# Editing a minibinder against the DNA/RNA-binding protein Alba

The target is the DNA/RNA-binding protein Alba from Nitrososphaerota.

Target sequence: MIPQIIIGKKPLLRYVTACLTTFNSGSNRVVLRARGRRISSCVDVVNMLRKGFLVDITIERISIGTEKISIDNKEKNISYIEIVLRR

Starting binder: MENLSKEELQEVLEEVLTRAVEAGIFPYLKKSKISKVAKLMAEMESKEELIDSIEFLEELLNQ

In silico complex, binder last:
Amino acid sequence: MIPQIIIGKKPLLRYVTACLTTFNSGSNRVVLRARGRRISSCVDVVNMLRKGFLVDITIERISIGTEKISIDNKEKNISYIEIVLRR
Amino acid sequence: MENLSKEELQEVLEEVLTRAVEAGIFPYLKKSKISKVAKLMAEMESKEELIDSIEFLEELLNQ
């Protein structure tokens, strides 16, 4: 199973650091996942990594789509992204 | 930090990033890249988000 990091409202640097910790723990891969407005944040984390924090990483896969979520018994569609990073 | 301009926050971020790199927190971040990374972060984040990032770095430095 590939370790997963869910991108939320925290400072982007926390997610950058989580990626670094995951790679330093011996994993060769990490999956970044984000929904809706957090999708741009997910891309920002990858860009921060590649610009300085871990320049050698590879984007192995990018997956996008829509998923249904339920809020107050109403279904809503929300966009998502998954980015698989490999060191 | 709440009354600092975004440019002033970027300067603070550069200083704290330098301290973090010197402390070994980011082993692959070269000192020559710190200004570029700080500028990128300032372009990507609001003032509030930059403040949160600086505070997070200070937390890491206090471990």

All structures and effects described here come from computational prediction of the interface, and none has been measured.

1. The first round changes lysine 33 to arginine in the binder's second helix, and the variant is predicted to bind more tightly. The lysine only grazes target Lys51, whereas arginine hydrogen bonds to the backbone of target Lys51 and Gly52. Its broad guanidinium group probably reaches neighboring carbonyls more easily than a single amine can. This design becomes the running best.

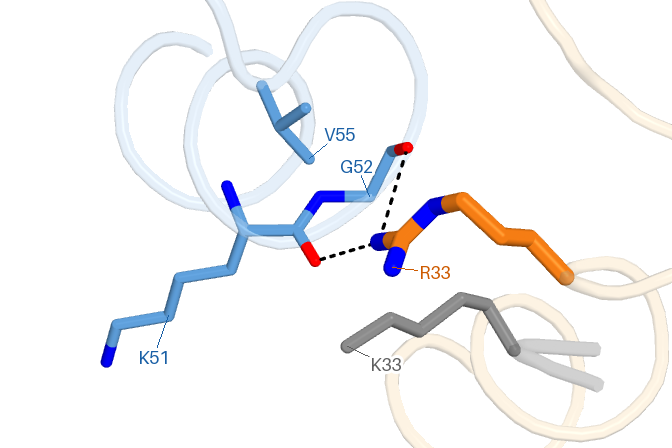
Lysine 33 to arginine, with the old side chain in gray, the new one in orange, and target Lys51, Gly52 and Val55 in blue. Each close-up shows one of several predicted models, with close polar atoms joined by dashes; the text follows the consensus of the predictions, so the two can differ.

2. Valine 37 to alanine, also in helix 2, is predicted to weaken binding. Alanine still rests against target Gly52 and Phe53, but it likely fills the space less well than branched valine. Binder Leu17 also loses touch with that phenylalanine. Valine stays.

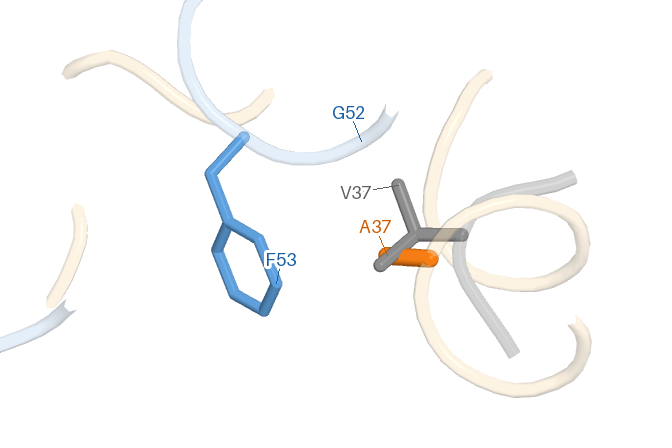
Valine 37 to alanine beside target Gly52 and Phe53.

3. Aspartate 52 to glutamate, in helix 3, leaves predicted affinity about the same. Either acid lies against target Pro11, so the extra methylene seems to offer nothing useful. The edit is not kept.

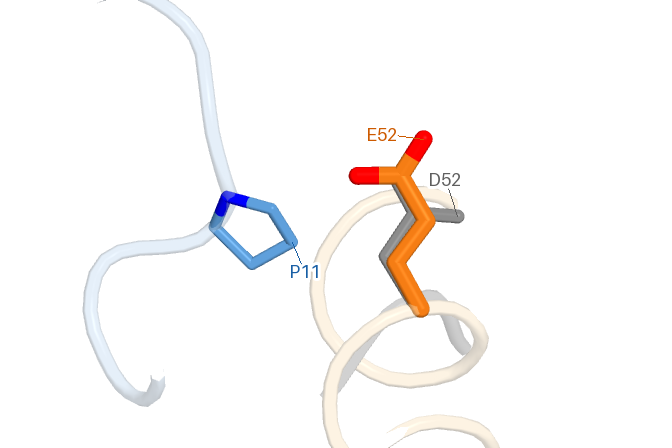
Aspartate 52 to glutamate next to target Pro11.

4. With methionine 44 to phenylalanine in helix 2, predicted affinity decreases sharply. The ring keeps methionine's contacts with target Asp44 and Met48 and adds target Leu12, so the contacts alone do not explain the drop. A rigid ring may fit poorly where a flexible chain can adapt. The running best is unchanged.

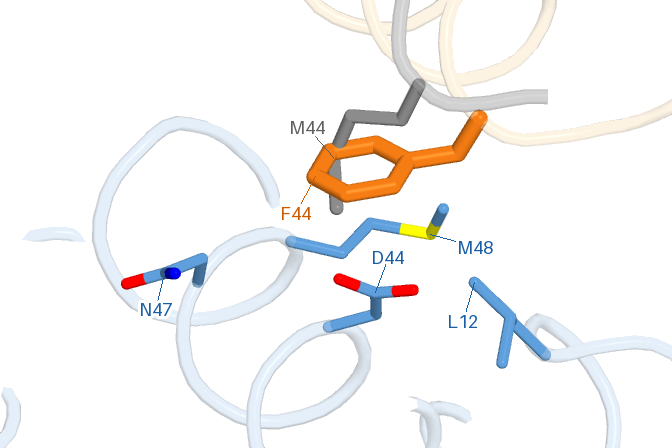
Methionine 44 to phenylalanine among target Leu12, Asp44, Asn47 and Met48.

5. This round combines tyrosine 28 to proline in the loop after helix 1 with valine 37 to leucine and leucine 40 to methionine in helix 2, and the predicted effect is neutral. Proline gives up tyrosine's contact with target Leu54 and its hydrogen bond to target Arg87. Binder Leu37 keeps valine's partners, while Met40 reaches beyond target Lys51 to Asn47 and Met48. Gains and losses may cancel, and none of the edits is adopted.

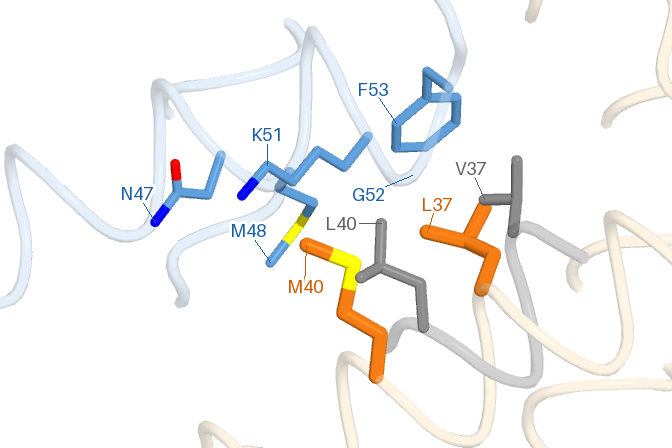
Leucine 40 to methionine and valine 37 to leucine, facing target Asn47, Met48, Lys51, Gly52 and Phe53.

6. Changing leucine 17 to lysine in helix 1 is predicted to weaken binding greatly. Leucine sits against target Phe53, but the variant cannot be placed reliably on the target, so its contacts are unknown. A charge here plausibly disrupts either the hydrophobic patch or the binder's own packing. Leucine is retained.

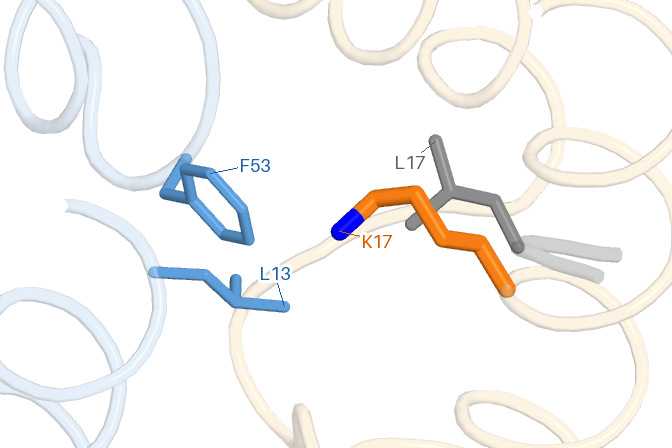
Leucine 17 to lysine near target Leu13 and Phe53.

7. Two loop edits, tyrosine 28 to phenylalanine and leucine 29 to histidine, come with arginine 33 to methionine, and the predicted effect is strongly negative. The loop changes partners: binder Phe28 meets target Gly52 and Phe53, while binder His29 touches target Val55 and forms a backbone hydrogen bond with target Gly52. Methionine lies against target Lys51 but cannot donate arginine's hydrogen bonds. That loss may contribute, though the edits cannot be separated, and all are dropped.

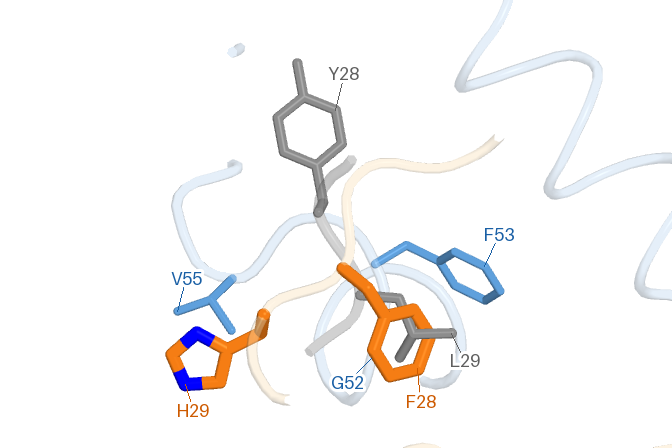
Tyrosine 28 to phenylalanine and leucine 29 to histidine near target Gly52, Phe53 and Val55, with the old binder superimposed on the new pose.

8. A variant carrying leucine 17 to proline, arginine 33 to tyrosine and, in helix 3, phenylalanine 56 to histidine is predicted to bind far more weakly. Proline loses target Phe53 and may distort helix 1. Tyrosine touches target Gly52 and Val55 without making arginine's hydrogen bonds to the backbone. Histidine gains hydrogen bonds to target Arg14 and Thr17, but these do not rescue the combination, which is set aside.

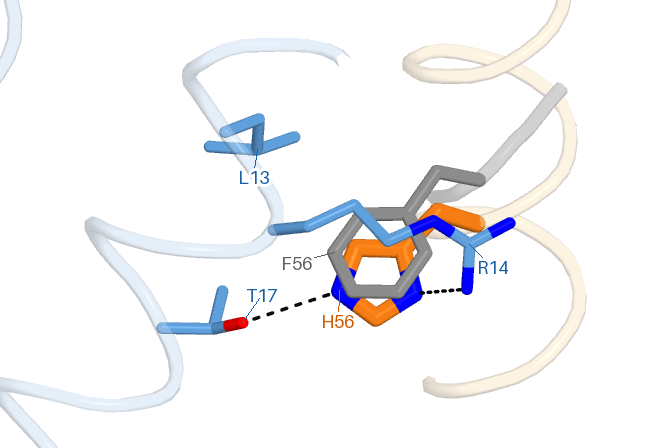
Phenylalanine 56 to histidine beside target Leu13, Arg14 and Thr17.

9. Leucine 29 to isoleucine, arginine 33 to glutamine and phenylalanine 56 to leucine together decrease predicted affinity. Isoleucine preserves the contact with target Phe53, but the shorter glutamine finds no lasting partner. Binder Leu56 holds target Leu13 and Arg14 while losing Thr17. Reduced reach at binder positions 33 and 56 is a reasonable explanation, and the running best stands.

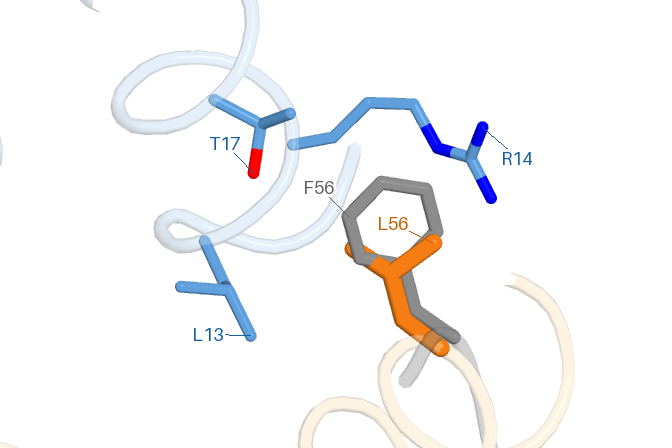
Phenylalanine 56 to leucine with target Leu13, Arg14 and Thr17.

10. When arginine 33 to glutamine is joined by leucine 40 to arginine and phenylalanine 56 to asparagine, predicted affinity decreases steeply. No dependable pose emerges, so there are no new contacts to interpret. The edits remove the arginine that bonds to the target backbone and make two hydrophobic interface positions polar, any of which could matter. None is carried forward.

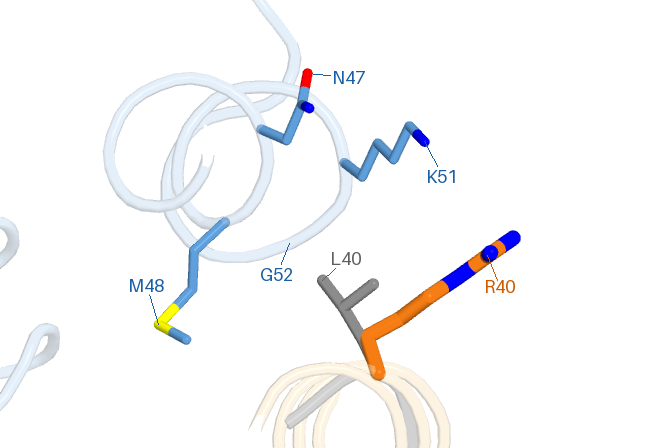
Leucine 40 to arginine near target Asn47, Met48, Lys51 and Gly52, with the variant superimposed on the earlier design's pose.

11. Tyrosine 28 to proline, now alone, has a negative predicted effect. The contacts with target Leu54 and Arg87 disappear, and proline supplies no replacement. Since the same edit is part of a neutral combination in round 5, leucine 37, methionine 40 or both probably compensate for it in that binder. Tyrosine stays.

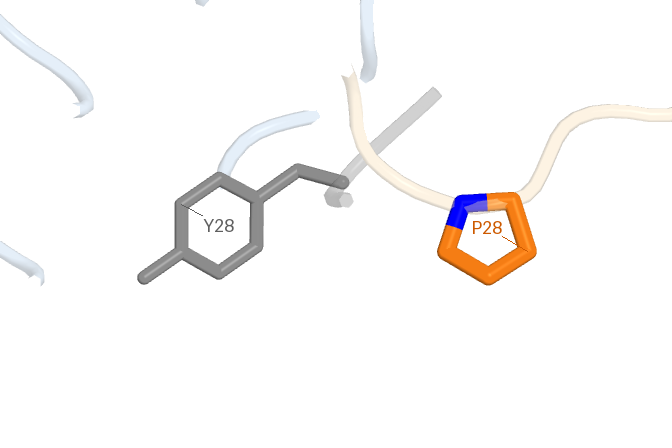
Tyrosine 28 to proline, with the old binder superimposed on the new pose and no target residue near enough to draw.

12. Phenylalanine 56 to alanine gives a design predicted to bind more weakly. The ring spans target Leu13, Arg14 and Thr17, while alanine reaches only Arg14. Binder Met41 and Ser53 also lose target Leu13. This single edit suggests that broad coverage of that target helix matters, and phenylalanine is kept.

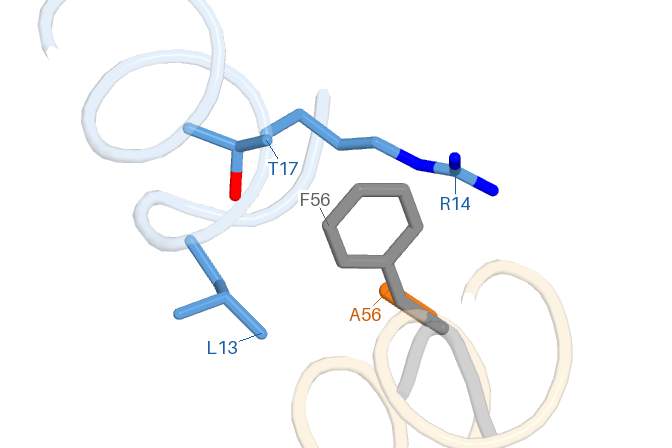
Phenylalanine 56 to alanine opposite target Leu13, Arg14 and Thr17.

13. The loop edit phenylalanine 26 to tyrosine, made with valine 37 to alanine and methionine 44 to tryptophan, is predicted to weaken binding. Tyrosine hydrogen bonds to target Thr17 but leaves target Phe53. Tryptophan adds target Leu12 and Asn47 and a hydrogen bond to target Asp44. Alanine keeps valine's partners, yet is already unfavorable alone, so the effect of either aromatic edit remains uncertain. The set is discarded.

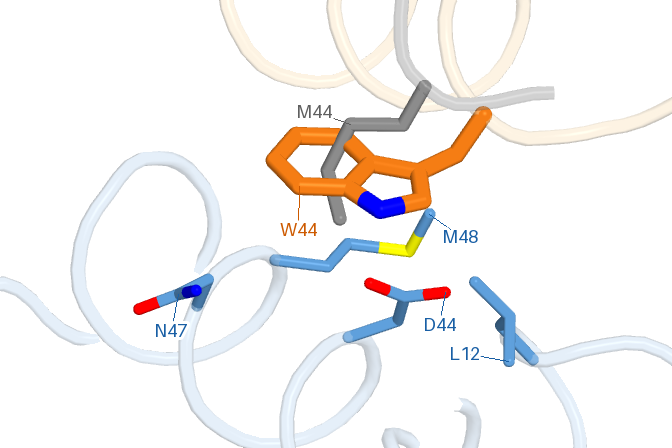
Methionine 44 to tryptophan among target Leu12, Asp44, Asn47 and Met48.

14. For serine 53 to alanine in helix 3, predicted affinity decreases. Both side chains touch target Leu13, so the local contact offers no explanation. Elsewhere, binder Met41 loses target Phe53, binder Met44 loses target Met48, and the salt bridge from binder Glu59 to target Arg14 opens, perhaps reflecting a small change in seating. Serine remains.

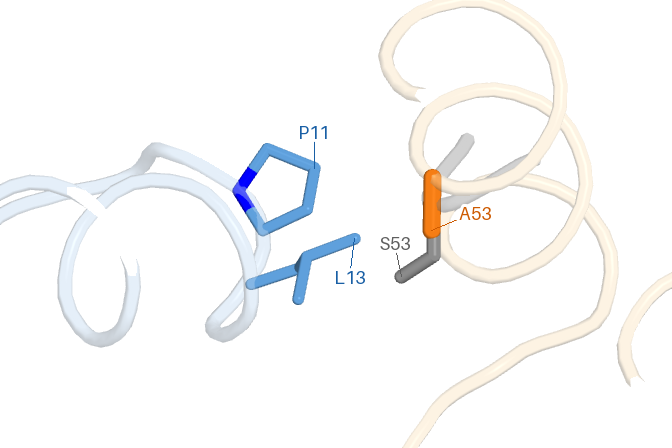
Serine 53 to alanine beside target Pro11 and Leu13.

15. Glutamate 15 to lysine in helix 1, leucine 40 to methionine and methionine 44 to leucine are together predicted to strengthen binding. Neither residue at binder position 15 makes a persistent target contact. As in round 5, binder Met40 stretches across target Asn47, Met48 and Lys51, while binder Leu44 keeps target Asp44 and trades Met48 for Leu12. The two aliphatic chains may share this surface more effectively, although no edit can be credited alone. The gain comes despite loss of the binder's Glu59 salt bridge, and all three edits enter the running best.

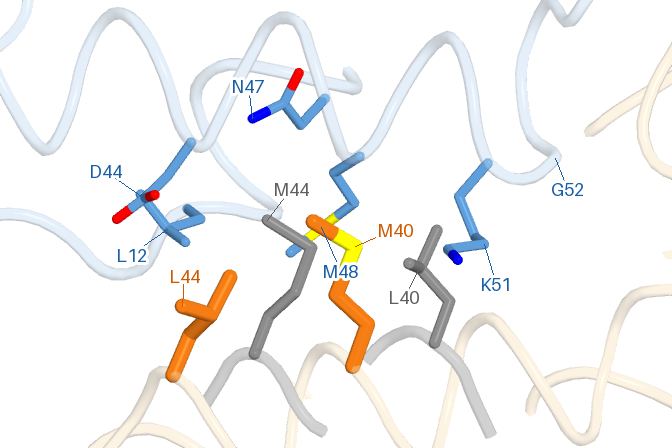
Leucine 40 to methionine and methionine 44 to leucine, facing target Leu12, Asp44, Asn47, Met48 and Lys51.

16. Lysine 31 to proline in helix 2, combined with valine 37 to alanine and aspartate 52 to glutamate, has a negative predicted effect. Binder position 31 has no steady partner before or after. Alanine keeps target Phe53 but loses Lys51, and glutamate lacks the salt bridge that aspartate now makes with target Arg14. The result fits the earlier cost of alanine 37, though the other edits may add to it. The running best holds.

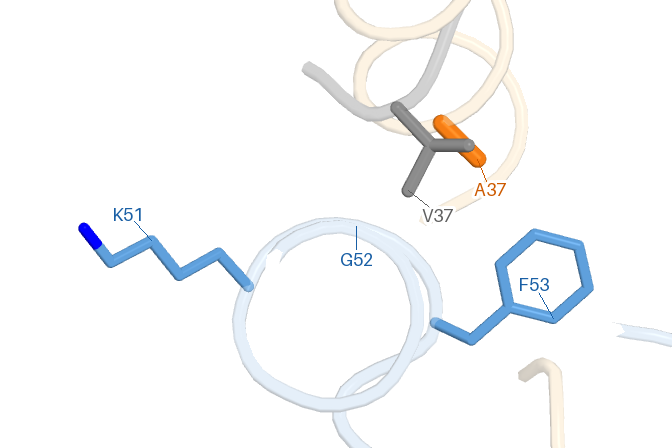
Valine 37 to alanine near target Lys51, Gly52 and Phe53.

17. With leucine 17 to phenylalanine, valine 37 to lysine and leucine 44 to phenylalanine, the design is predicted to bind much more weakly. The binder shifts on the target, and its residue 44 moves from target Leu12 and Asp44 to Asn47, Met48 and Lys51. Binder Phe17 and Lys37 both touch target Phe53, and the lysine hydrogen bonds to the backbone of target Gly52. However, binder Phe26 loses target Leu20 and Phe53. Added bulk and charge may force the rearrangement, and the edits are rejected.

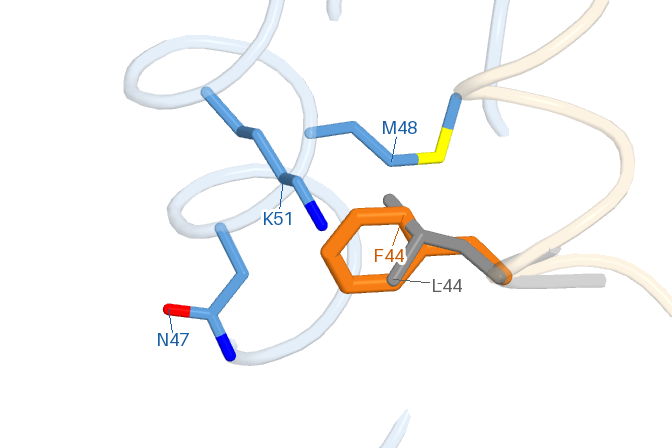
Leucine 44 to phenylalanine by target Asn47, Met48 and Lys51, with the old binder superimposed on the new pose.

18. Aspartate 52 to glutamate, tried alone on the running best, leaves predicted affinity essentially unchanged. Glutamate keeps target Pro11 but loses the salt bridge to target Arg14, which suggests that this bridge contributes little. It also points to the other two edits as the likelier cause of the decline in round 16. Aspartate stays.

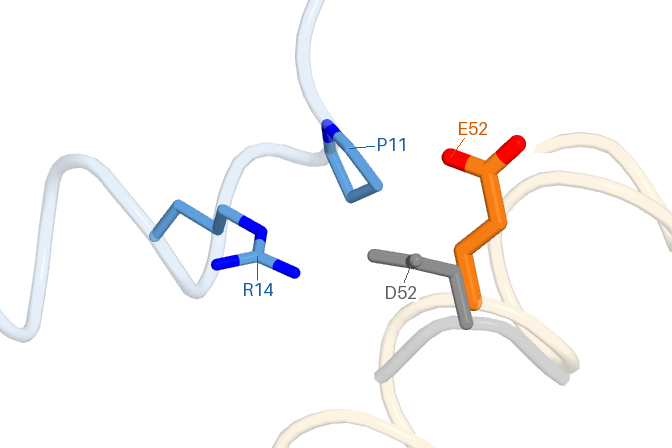
Aspartate 52 to glutamate with target Pro11 and Arg14.

The overall best is the design from round 15, which carries glutamate 15 to lysine, lysine 33 to arginine, leucine 40 to methionine and methionine 44 to leucine. It is predicted to bind far more tightly than the starting binder, and its interface is modelled with confidence.

Final binder: MENLSKEELQEVLEKVLTRAVEAGIFPYLKKSRISKVAKMMAELESKEELIDSIEFLEELLNQ

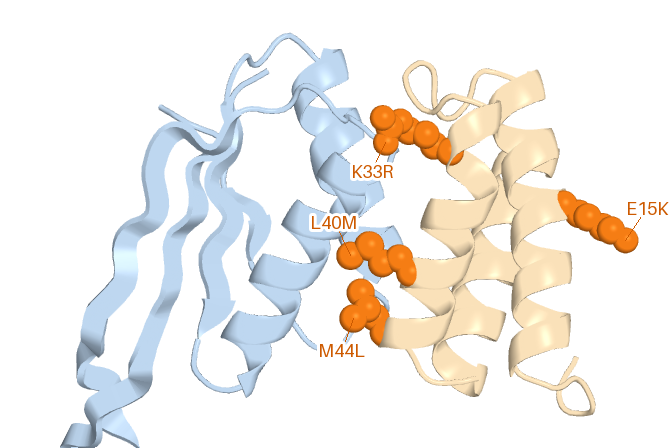
The whole final complex, with the target in pale blue, the binder in pale orange and the side chains that differ from the start as orange spheres.

Against this target, the predictions favor a mostly hydrophobic face with a well-placed hydrogen bond donor. Binder Leu17, Phe26, Leu29 and Val37 gather around target Phe53, and binder Tyr28 covers target Leu54. Arginine at binder position 33 bonds to the backbone of target Lys51 and is the only improvement isolated by a single edit.

Along the target helix bearing Asp44, Asn47, Met48 and Lys51, the favored binder side chains are nonpolar and nonaromatic: Met40, Met41 and Leu44. Target Leu13, Arg14 and Thr17 instead suit the broad ring of binder Phe56, with serine preferred over alanine at binder position 53. Either acid serves at binder position 52.

The predictions argue against a lysine at binder position 17, proline alone at 28, alanine at 37 or 56, and phenylalanine at 44. Every combination that removes the binder's Arg33 also fares worse. Extra hydrogen bonds or salt bridges are no guarantee of higher predicted affinity, so the favored approach is to preserve the close hydrophobic fit and add polar contacts only where they leave it intact.